Designing an antibody Fv against SdhE

How does an antibody grip a surface where positive charges, negative charges and greasy side chains lie close together? This site on the FAD assembly factor SdhE of Shewanella oneidensis mixes arginines and acidic residues with tryptophan, leucine and loop backbone.

Target sequence: MELMNIARVRWACRRGMLELDVLFQPFVDNVYQDLSDEDKVLFIRLLECEDPELFAWFMGHEVCPDPELARMVVQVRGRAAP

Starting Fv: VH: QVQLQESGPGLVKPSETLSLTCTVSGFSASNAMWHWVRQAPGKGLEWLGVIYFSGETAYNTPFTSRLTISVDTSKNQFSLKLSSVTAADTAVYYCARQYSHYLSHWGQGTLVTVSS VL: EIVLTQSPDFQSVTPKEKVTITCRASQSVRSRLHWYQQKPDQSPKLLIKHISKLASGIPSRFSGSGSGTDFTLTINSLEAEDAATYYCQQLYDPPLTFGQGTKLEIK

Predicted structure:
């Protein structure tokens, strides 16, 4: 398992795609630090995915095939979903 | 589609402030992350900084005391101000749009010469 | 700060030959390594994103590979129009950094 410091994680959340950034920024600011180390690693894994995949999952157009990442998508969407 | 165009004075005197504007068309300036990059004649690319849609900025360490990046959503523009310039600031200045973690669109570049 | 070091700085090449340019990162950038092409008197243009994915409109003679800290840009059959300076770039960890550039000229 690999943990980044919070500043690097916050940087990874800034993708220049408004639809994703409005979900990731509140999550990293308000929720991330309170996650278990396991769930922090899972969020970092989610941030490694490409923006078209993330967009499709967060907008509900597709279901993420990885059960662990899918759980994290729900957590992030529920925190900052429009 | 998305187009970026730099504009501003091509000549700036030492110790004065270099001021440039990037005009965005085909996309809203308030909906993305916008970068400034420069290139001294015959040299490589040097990142200056970025502005996020929230107005938050991040600057490359050598420029933190001299650089200001701002956005004007009513004009669909973002701008750069670099204070206390010297001949070392002579360069072609590019504006660029970030998509994901790369710079997907670049302006044409504008040469700024710092000379007495 | 993540330093990207390209090799070589300059290469004079013959058309139709294979060209290899390397980029080494001072620490892992994972998949956040990208390549740009800058032809003389032009703006940089995105060439390859995320190590190996060609940008839209880029010919298949270009390819990218690598992992972790060691990355390679390959041009399998060089064409005269490929004379340019090539830069690697990361935005895994701020600040955004470029390699110093590799200039290709045609013999």

Every structure and outcome here is computed, so each is a plausible estimate rather than a measurement. Each variant is built on the template, meaning the best design so far, and compared with it. Numbering is sequential along each chain, following no antibody scheme.

1. Light-chain R32 in CDR-L1 forms a salt bridge with target E48 and hydrogen-bonds to the L47 backbone, but sits near positive R15. What does R32S do? Prediction: affinity holds steady. Serine makes no lasting contact, so lost attraction and relieved repulsion may cancel.

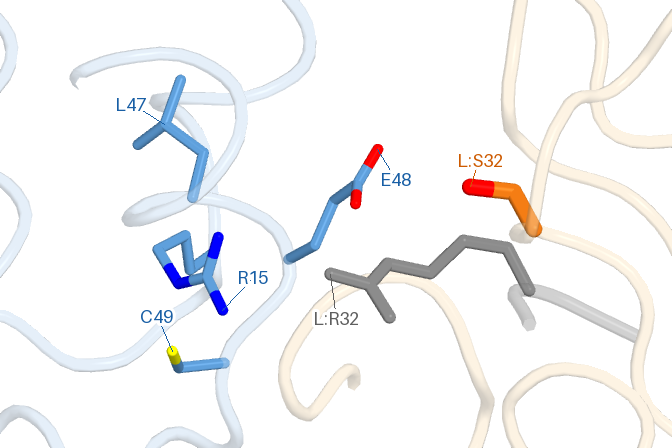
Light-chain R32S near target R15, L47 and E48, with the old side chain gray, the new orange and target residues blue. Each close-up shows one of several predicted models, with close polar atoms joined by dashes; the text follows the consensus of the predictions, so the two can differ.

2. Light-chain P94 in CDR-L3 rests against target W11. What about P94V? Prediction: affinity is about the same. The complex cannot be modelled reliably, so valine's contacts are unknown.

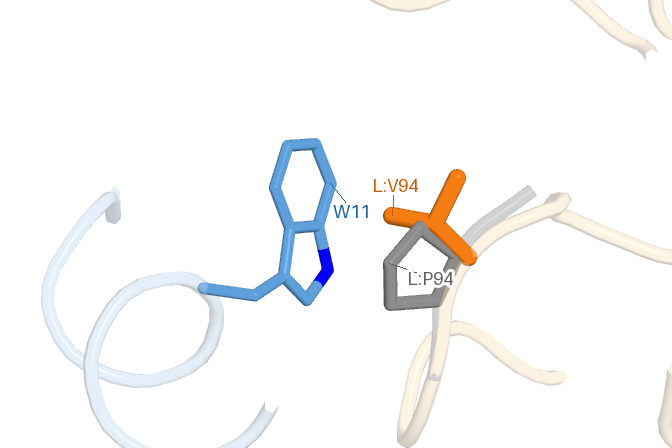
Light-chain P94V beside target W11.

3. Heavy-chain N31 in CDR-H1 touches target L18, while heavy-chain F53 in CDR-H2 covers L18 and D21. What follows from N31K with F53H? Prediction: affinity falls. No dependable binding geometry emerges, and neither substitution can be blamed alone.

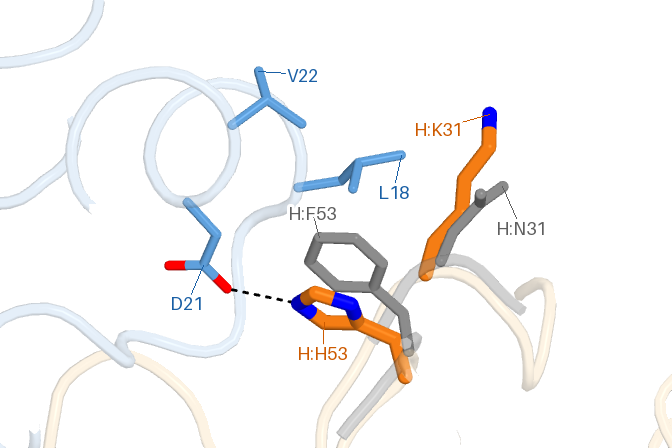
Heavy-chain N31K and F53H near target L18, D21 and V22.

4. Heavy-chain A58 in CDR-H2 has no stable target contact. Does the larger A58Y matter? Prediction: affinity stays level. Tyrosine finds no steady partner either, although some light-chain contacts shift.

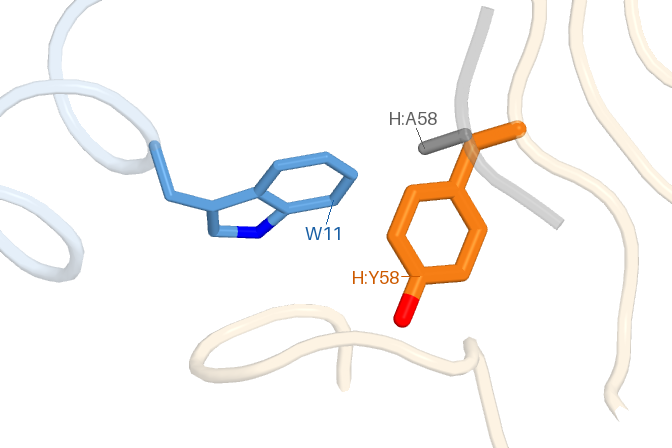
Heavy-chain A58Y with target W11.

5. Heavy-chain Y99 in CDR-H3 grazes target R15, M17, D51 and P52. How does Y99Q fare? Prediction: affinity hardly moves. Glutamine still brushes R15 and D51, suggesting that the ring contributes little in this template.

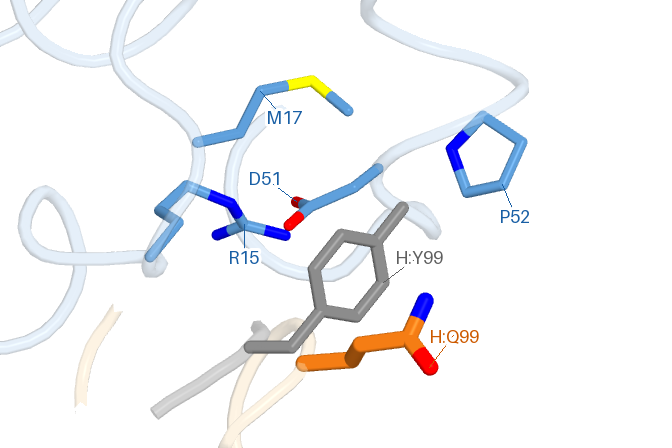
Heavy-chain Y99Q among target R15, M17, D51 and P52.

6. Heavy-chain A32 in CDR-H1 skims target G16. What if A32G accompanies light-chain R32S, which removes the arginine near target R15, L47 and E48? Prediction: affinity is essentially unchanged. Glycine still only skims G16, serine has no steady partner, and gains elsewhere may offset losses.

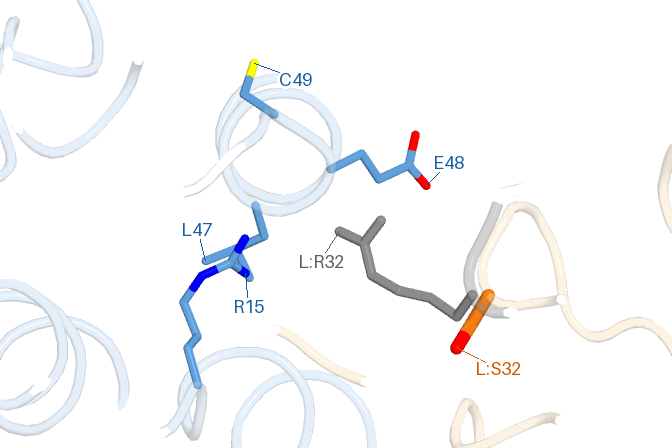
Light-chain R32S near target R15, L47 and E48.

7. Heavy-chain F53 meets target L18 and D21, heavy-chain Q98 in CDR-H3 hydrogen-bonds to the target R14 backbone, and light-chain P94 meets target W11. What do F53I, Q98S and P94V do together? Prediction: affinity falls. The Fv's placement is uncertain. Serine may be too short to reach that backbone, but its effect is not isolated.

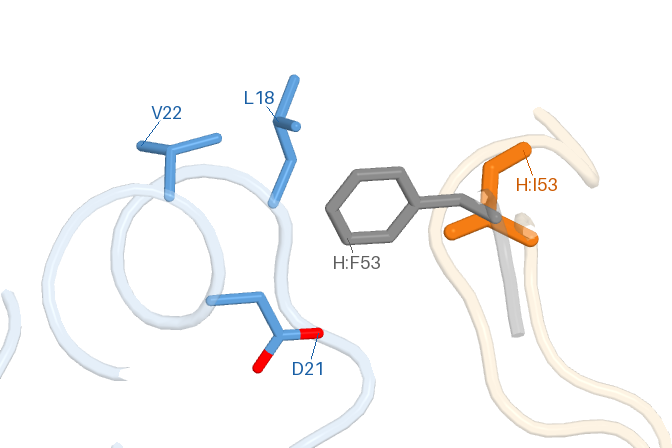
Heavy-chain F53I near target L18, D21 and V22.

8. Heavy-chain H101 in CDR-H3 hydrogen-bonds to the target A12 backbone. What if H101N joins light-chain R32S, which removes the bridge to target E48? Prediction: affinity falls, with no reliable arrangement of the complex. Since R32S alone is neutral, suspicion rests on H101N, perhaps because asparagine has less reach.

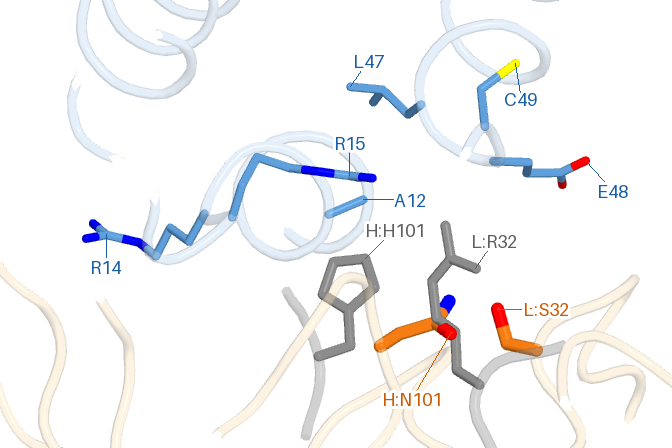
Heavy-chain H101N and light-chain R32S near target A12, R15 and E48.

9. Suppose light-chain R32N puts an amide where arginine faces target R15, L47 and E48. What then? Prediction: affinity remains similar. Asparagine, like serine, holds no steady contact, again suggesting that arginine brings little net benefit.

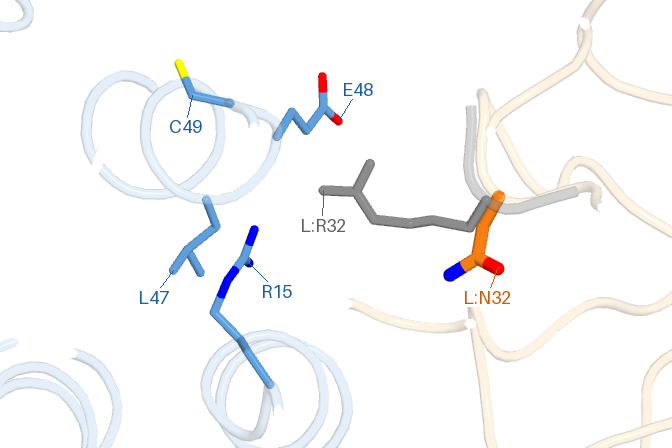
Light-chain R32N near target R15, L47 and E48.

10. What happens when heavy-chain F53A alone removes the ring lying against target L18 and D21? Prediction: affinity falls. The modelled geometry is unreliable, but this template plausibly depends on nonpolar packing that a methyl group cannot supply.

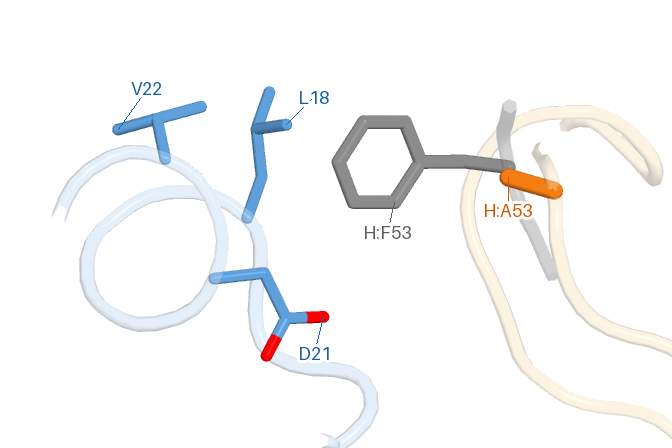
Heavy-chain F53A near target L18, D21 and V22.

11. Heavy-chain E56 in CDR-H2 forms a salt bridge with target R14. How does E56G compare? Prediction: affinity falls, and no convincing complex forms. Losing the charge pair is the likely cause, though glycine may also loosen the loop.

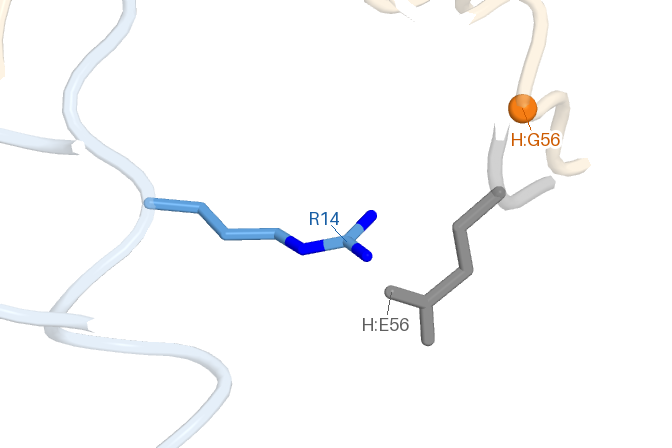
Heavy-chain E56G beside target R14.

12. Light-chain L91 in CDR-L3 leans on target W11. What does the polar L91Q do? Prediction: affinity rises, and this variant becomes the template. A hydrogen bond involving backbone now links Q91 to W11. Light-chain L96 also meets W11, and light-chain Y92 bonds to target R8, so the loop apparently adds polar anchoring while keeping the tryptophan covered.

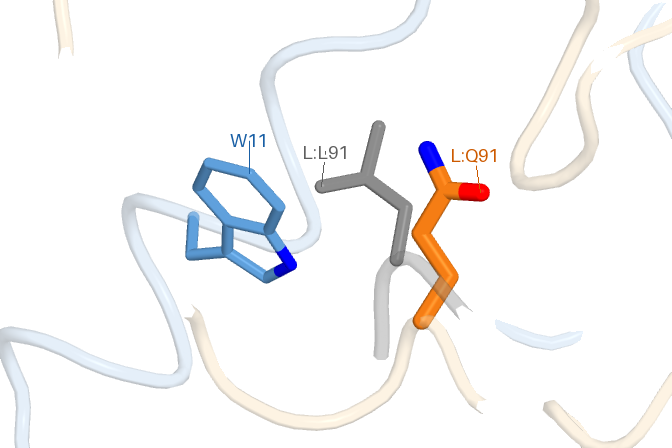
Light-chain L91Q beside target W11.

13. Heavy-chain M33 in CDR-H1 lies across target R14, R15 and G16. Light-chain R32 pairs with target E48 near R15, and light-chain D93 pairs with target R8. What comes of M33A, R32M and D93E together? Prediction: affinity rises, and all three enter the template. M32 lies against E48, while A33 and E93 make only glancing contact. Methionine may preserve packing without repelling R15, but the credit cannot be divided.

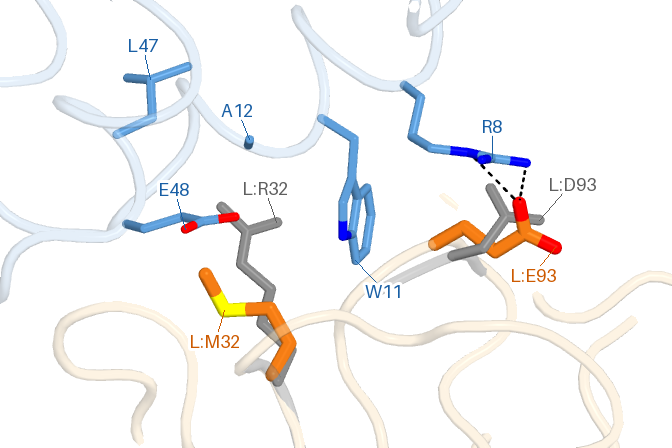
Light-chain R32M and D93E near target R8, W11 and E48.

14. Heavy-chain A58 now grazes target W11. What does adding a charge through A58D do? Prediction: affinity falls. Aspartate brushes target W11 and R14 without forming a salt bridge, so it may shed water for little return. Some packing against target E50 and D51 also disappears.

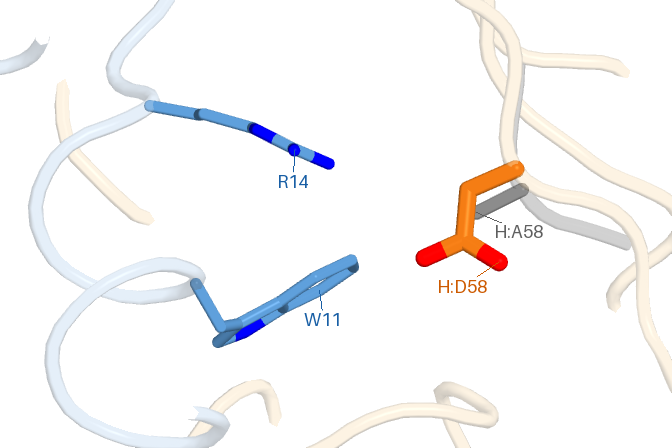
Heavy-chain A58D near target W11 and R14.

15. Heavy-chain Y52 in CDR-H2 lies against target R14. How does Y52D fare? Prediction: affinity falls. Aspartate gains a salt bridge to R14 and a hydrogen bond to target Q25, but heavy-chain Y99 and S100 lose contacts with target D51. The new charge pair seemingly cannot repay those losses and the missing ring.

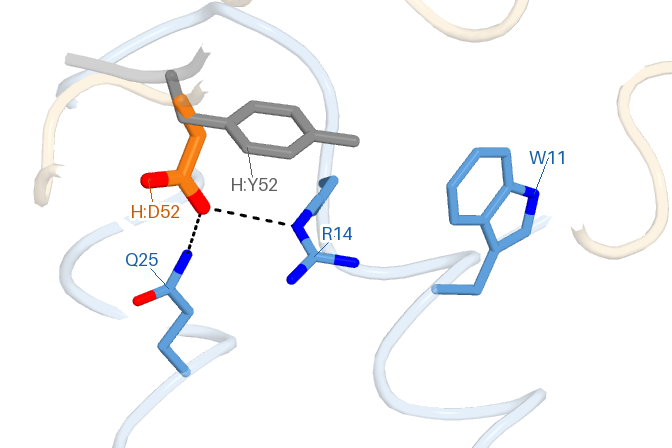
Heavy-chain Y52D near target W11, R14 and Q25.

16. Heavy-chain N31 grazes target G16 and L18, heavy-chain A33 grazes G16, and heavy-chain F53 covers L18 and D21. What about N31K, A33M and F53A together? Prediction: affinity stays about level. K31 gains packing and a backbone hydrogen bond with L18, and M33 again spans target R14 to G16. These contacts may compensate for A53, which scarcely reaches the target.

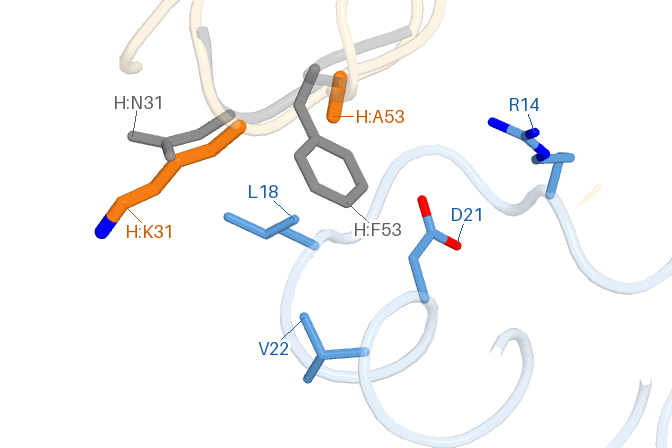
Heavy-chain N31K and F53A near target R14, L18 and D21.

17. Heavy-chain A32 skims target G16, and light-chain E93 skims target R8 and W11. What do A32G and the reversion E93D bring? Prediction: affinity rises slightly, and both join the template. G32 forms a backbone-to-backbone hydrogen bond with G16, and D93 settles against R8. Glycine may allow a closer approach in this template, although it makes no such bond in variant 6 and neither substitution is tested alone.

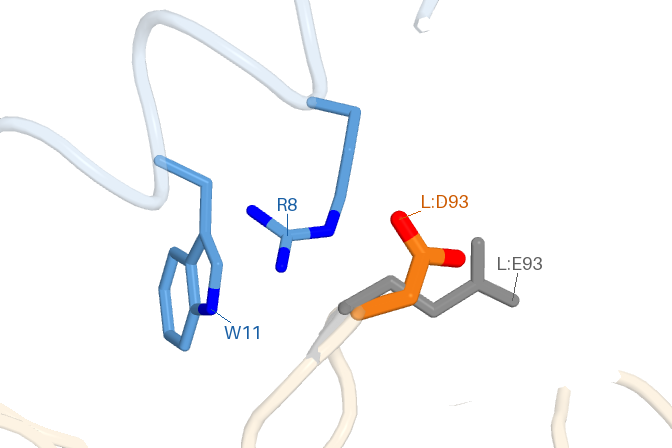
Light-chain E93D near target R8 and W11.

18. Light-chain S31 in CDR-L1 only just reaches target E48. What does S31I do? Prediction: affinity rises, making this the template. Isoleucine presses against E48, probably using the nonpolar carbons that carry glutamate's charged tip. That seems to outweigh the contacts heavy-chain H101 loses with target R15 and L47.

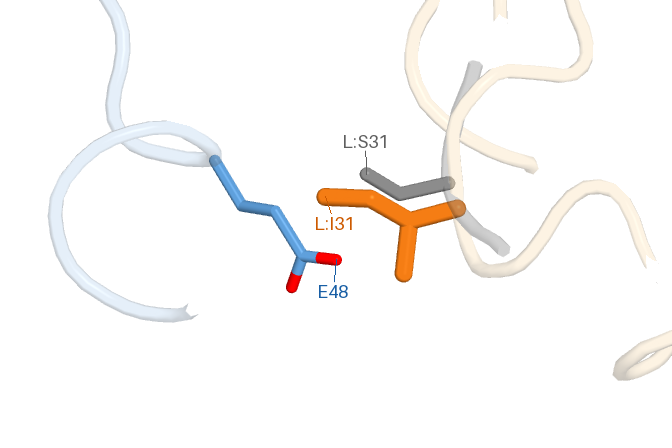
Light-chain S31I beside target E48.

19. Heavy-chain F53 now covers target G16, L18 and D21. How does F53V compare? Prediction: affinity shows no clear change, so the template stays. The backbone bond between heavy-chain G32 and G16 is lost, but valine still contacts L18 and D21, suggesting that a smaller nonpolar group suffices here.

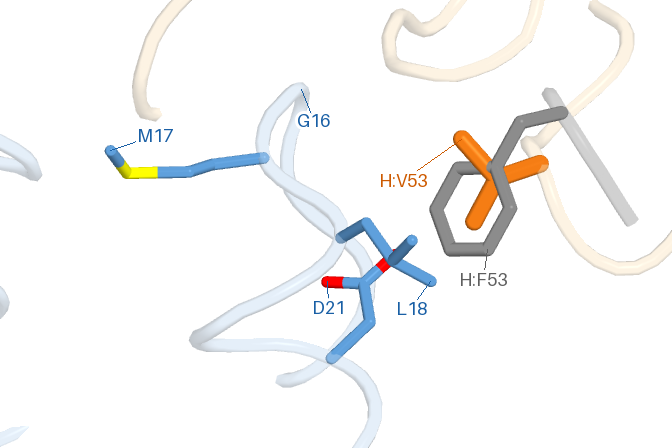
Heavy-chain F53V near target G16, L18 and D21.

The best design overall is variant 18, with predicted affinity far above the start and a confidently modelled interface. It carries heavy-chain A32G and M33A with light-chain S31I, R32M and L91Q.

Final Fv: VH: QVQLQESGPGLVKPSETLSLTCTVSGFSASNGAWHWVRQAPGKGLEWLGVIYFSGETAYNTPFTSRLTISVDTSKNQFSLKLSSVTAADTAVYYCARQYSHYLSHWGQGTLVTVSS VL: EIVLTQSPDFQSVTPKEKVTITCRASQSVRIMLHWYQQKPDQSPKLLIKHISKLASGIPSRFSGSGSGTDFTLTINSLEAEDAATYYCQQQYDPPLTFGQGTKLEIK

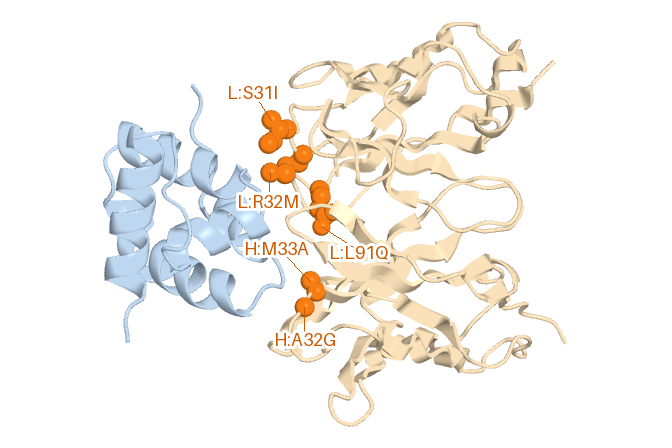
The final complex, with the target pale blue, the binder pale orange and side chains that differ from the start as orange spheres.

What, then, does SdhE want from a binder? Around target W11, the predictions favor glutamine at light-chain 91, with light-chain P94 and L96 providing nonpolar cover. Against target E48, they favor isoleucine at light-chain 31 and, less certainly, methionine at 32. At target R14, they favor the ring of heavy-chain Y52 together with the charge of heavy-chain E56.

Near target G16 and L18, the favored design has small residues at heavy-chain 32 and 33, tested only in combinations, and phenylalanine at 53, where valine serves about as well. Heavy-chain Q98 and H101 bond to target backbone and appear worth keeping, while neighboring Y99, S100 and Y102 engage target E50 to P52.

The predictions argue against aspartate at heavy-chain 52 or 58, glycine at 56, and alanine at 53 without compensating contacts. Even on this charged surface, a salt bridge has to be weighed against the packing it replaces and any like charge nearby.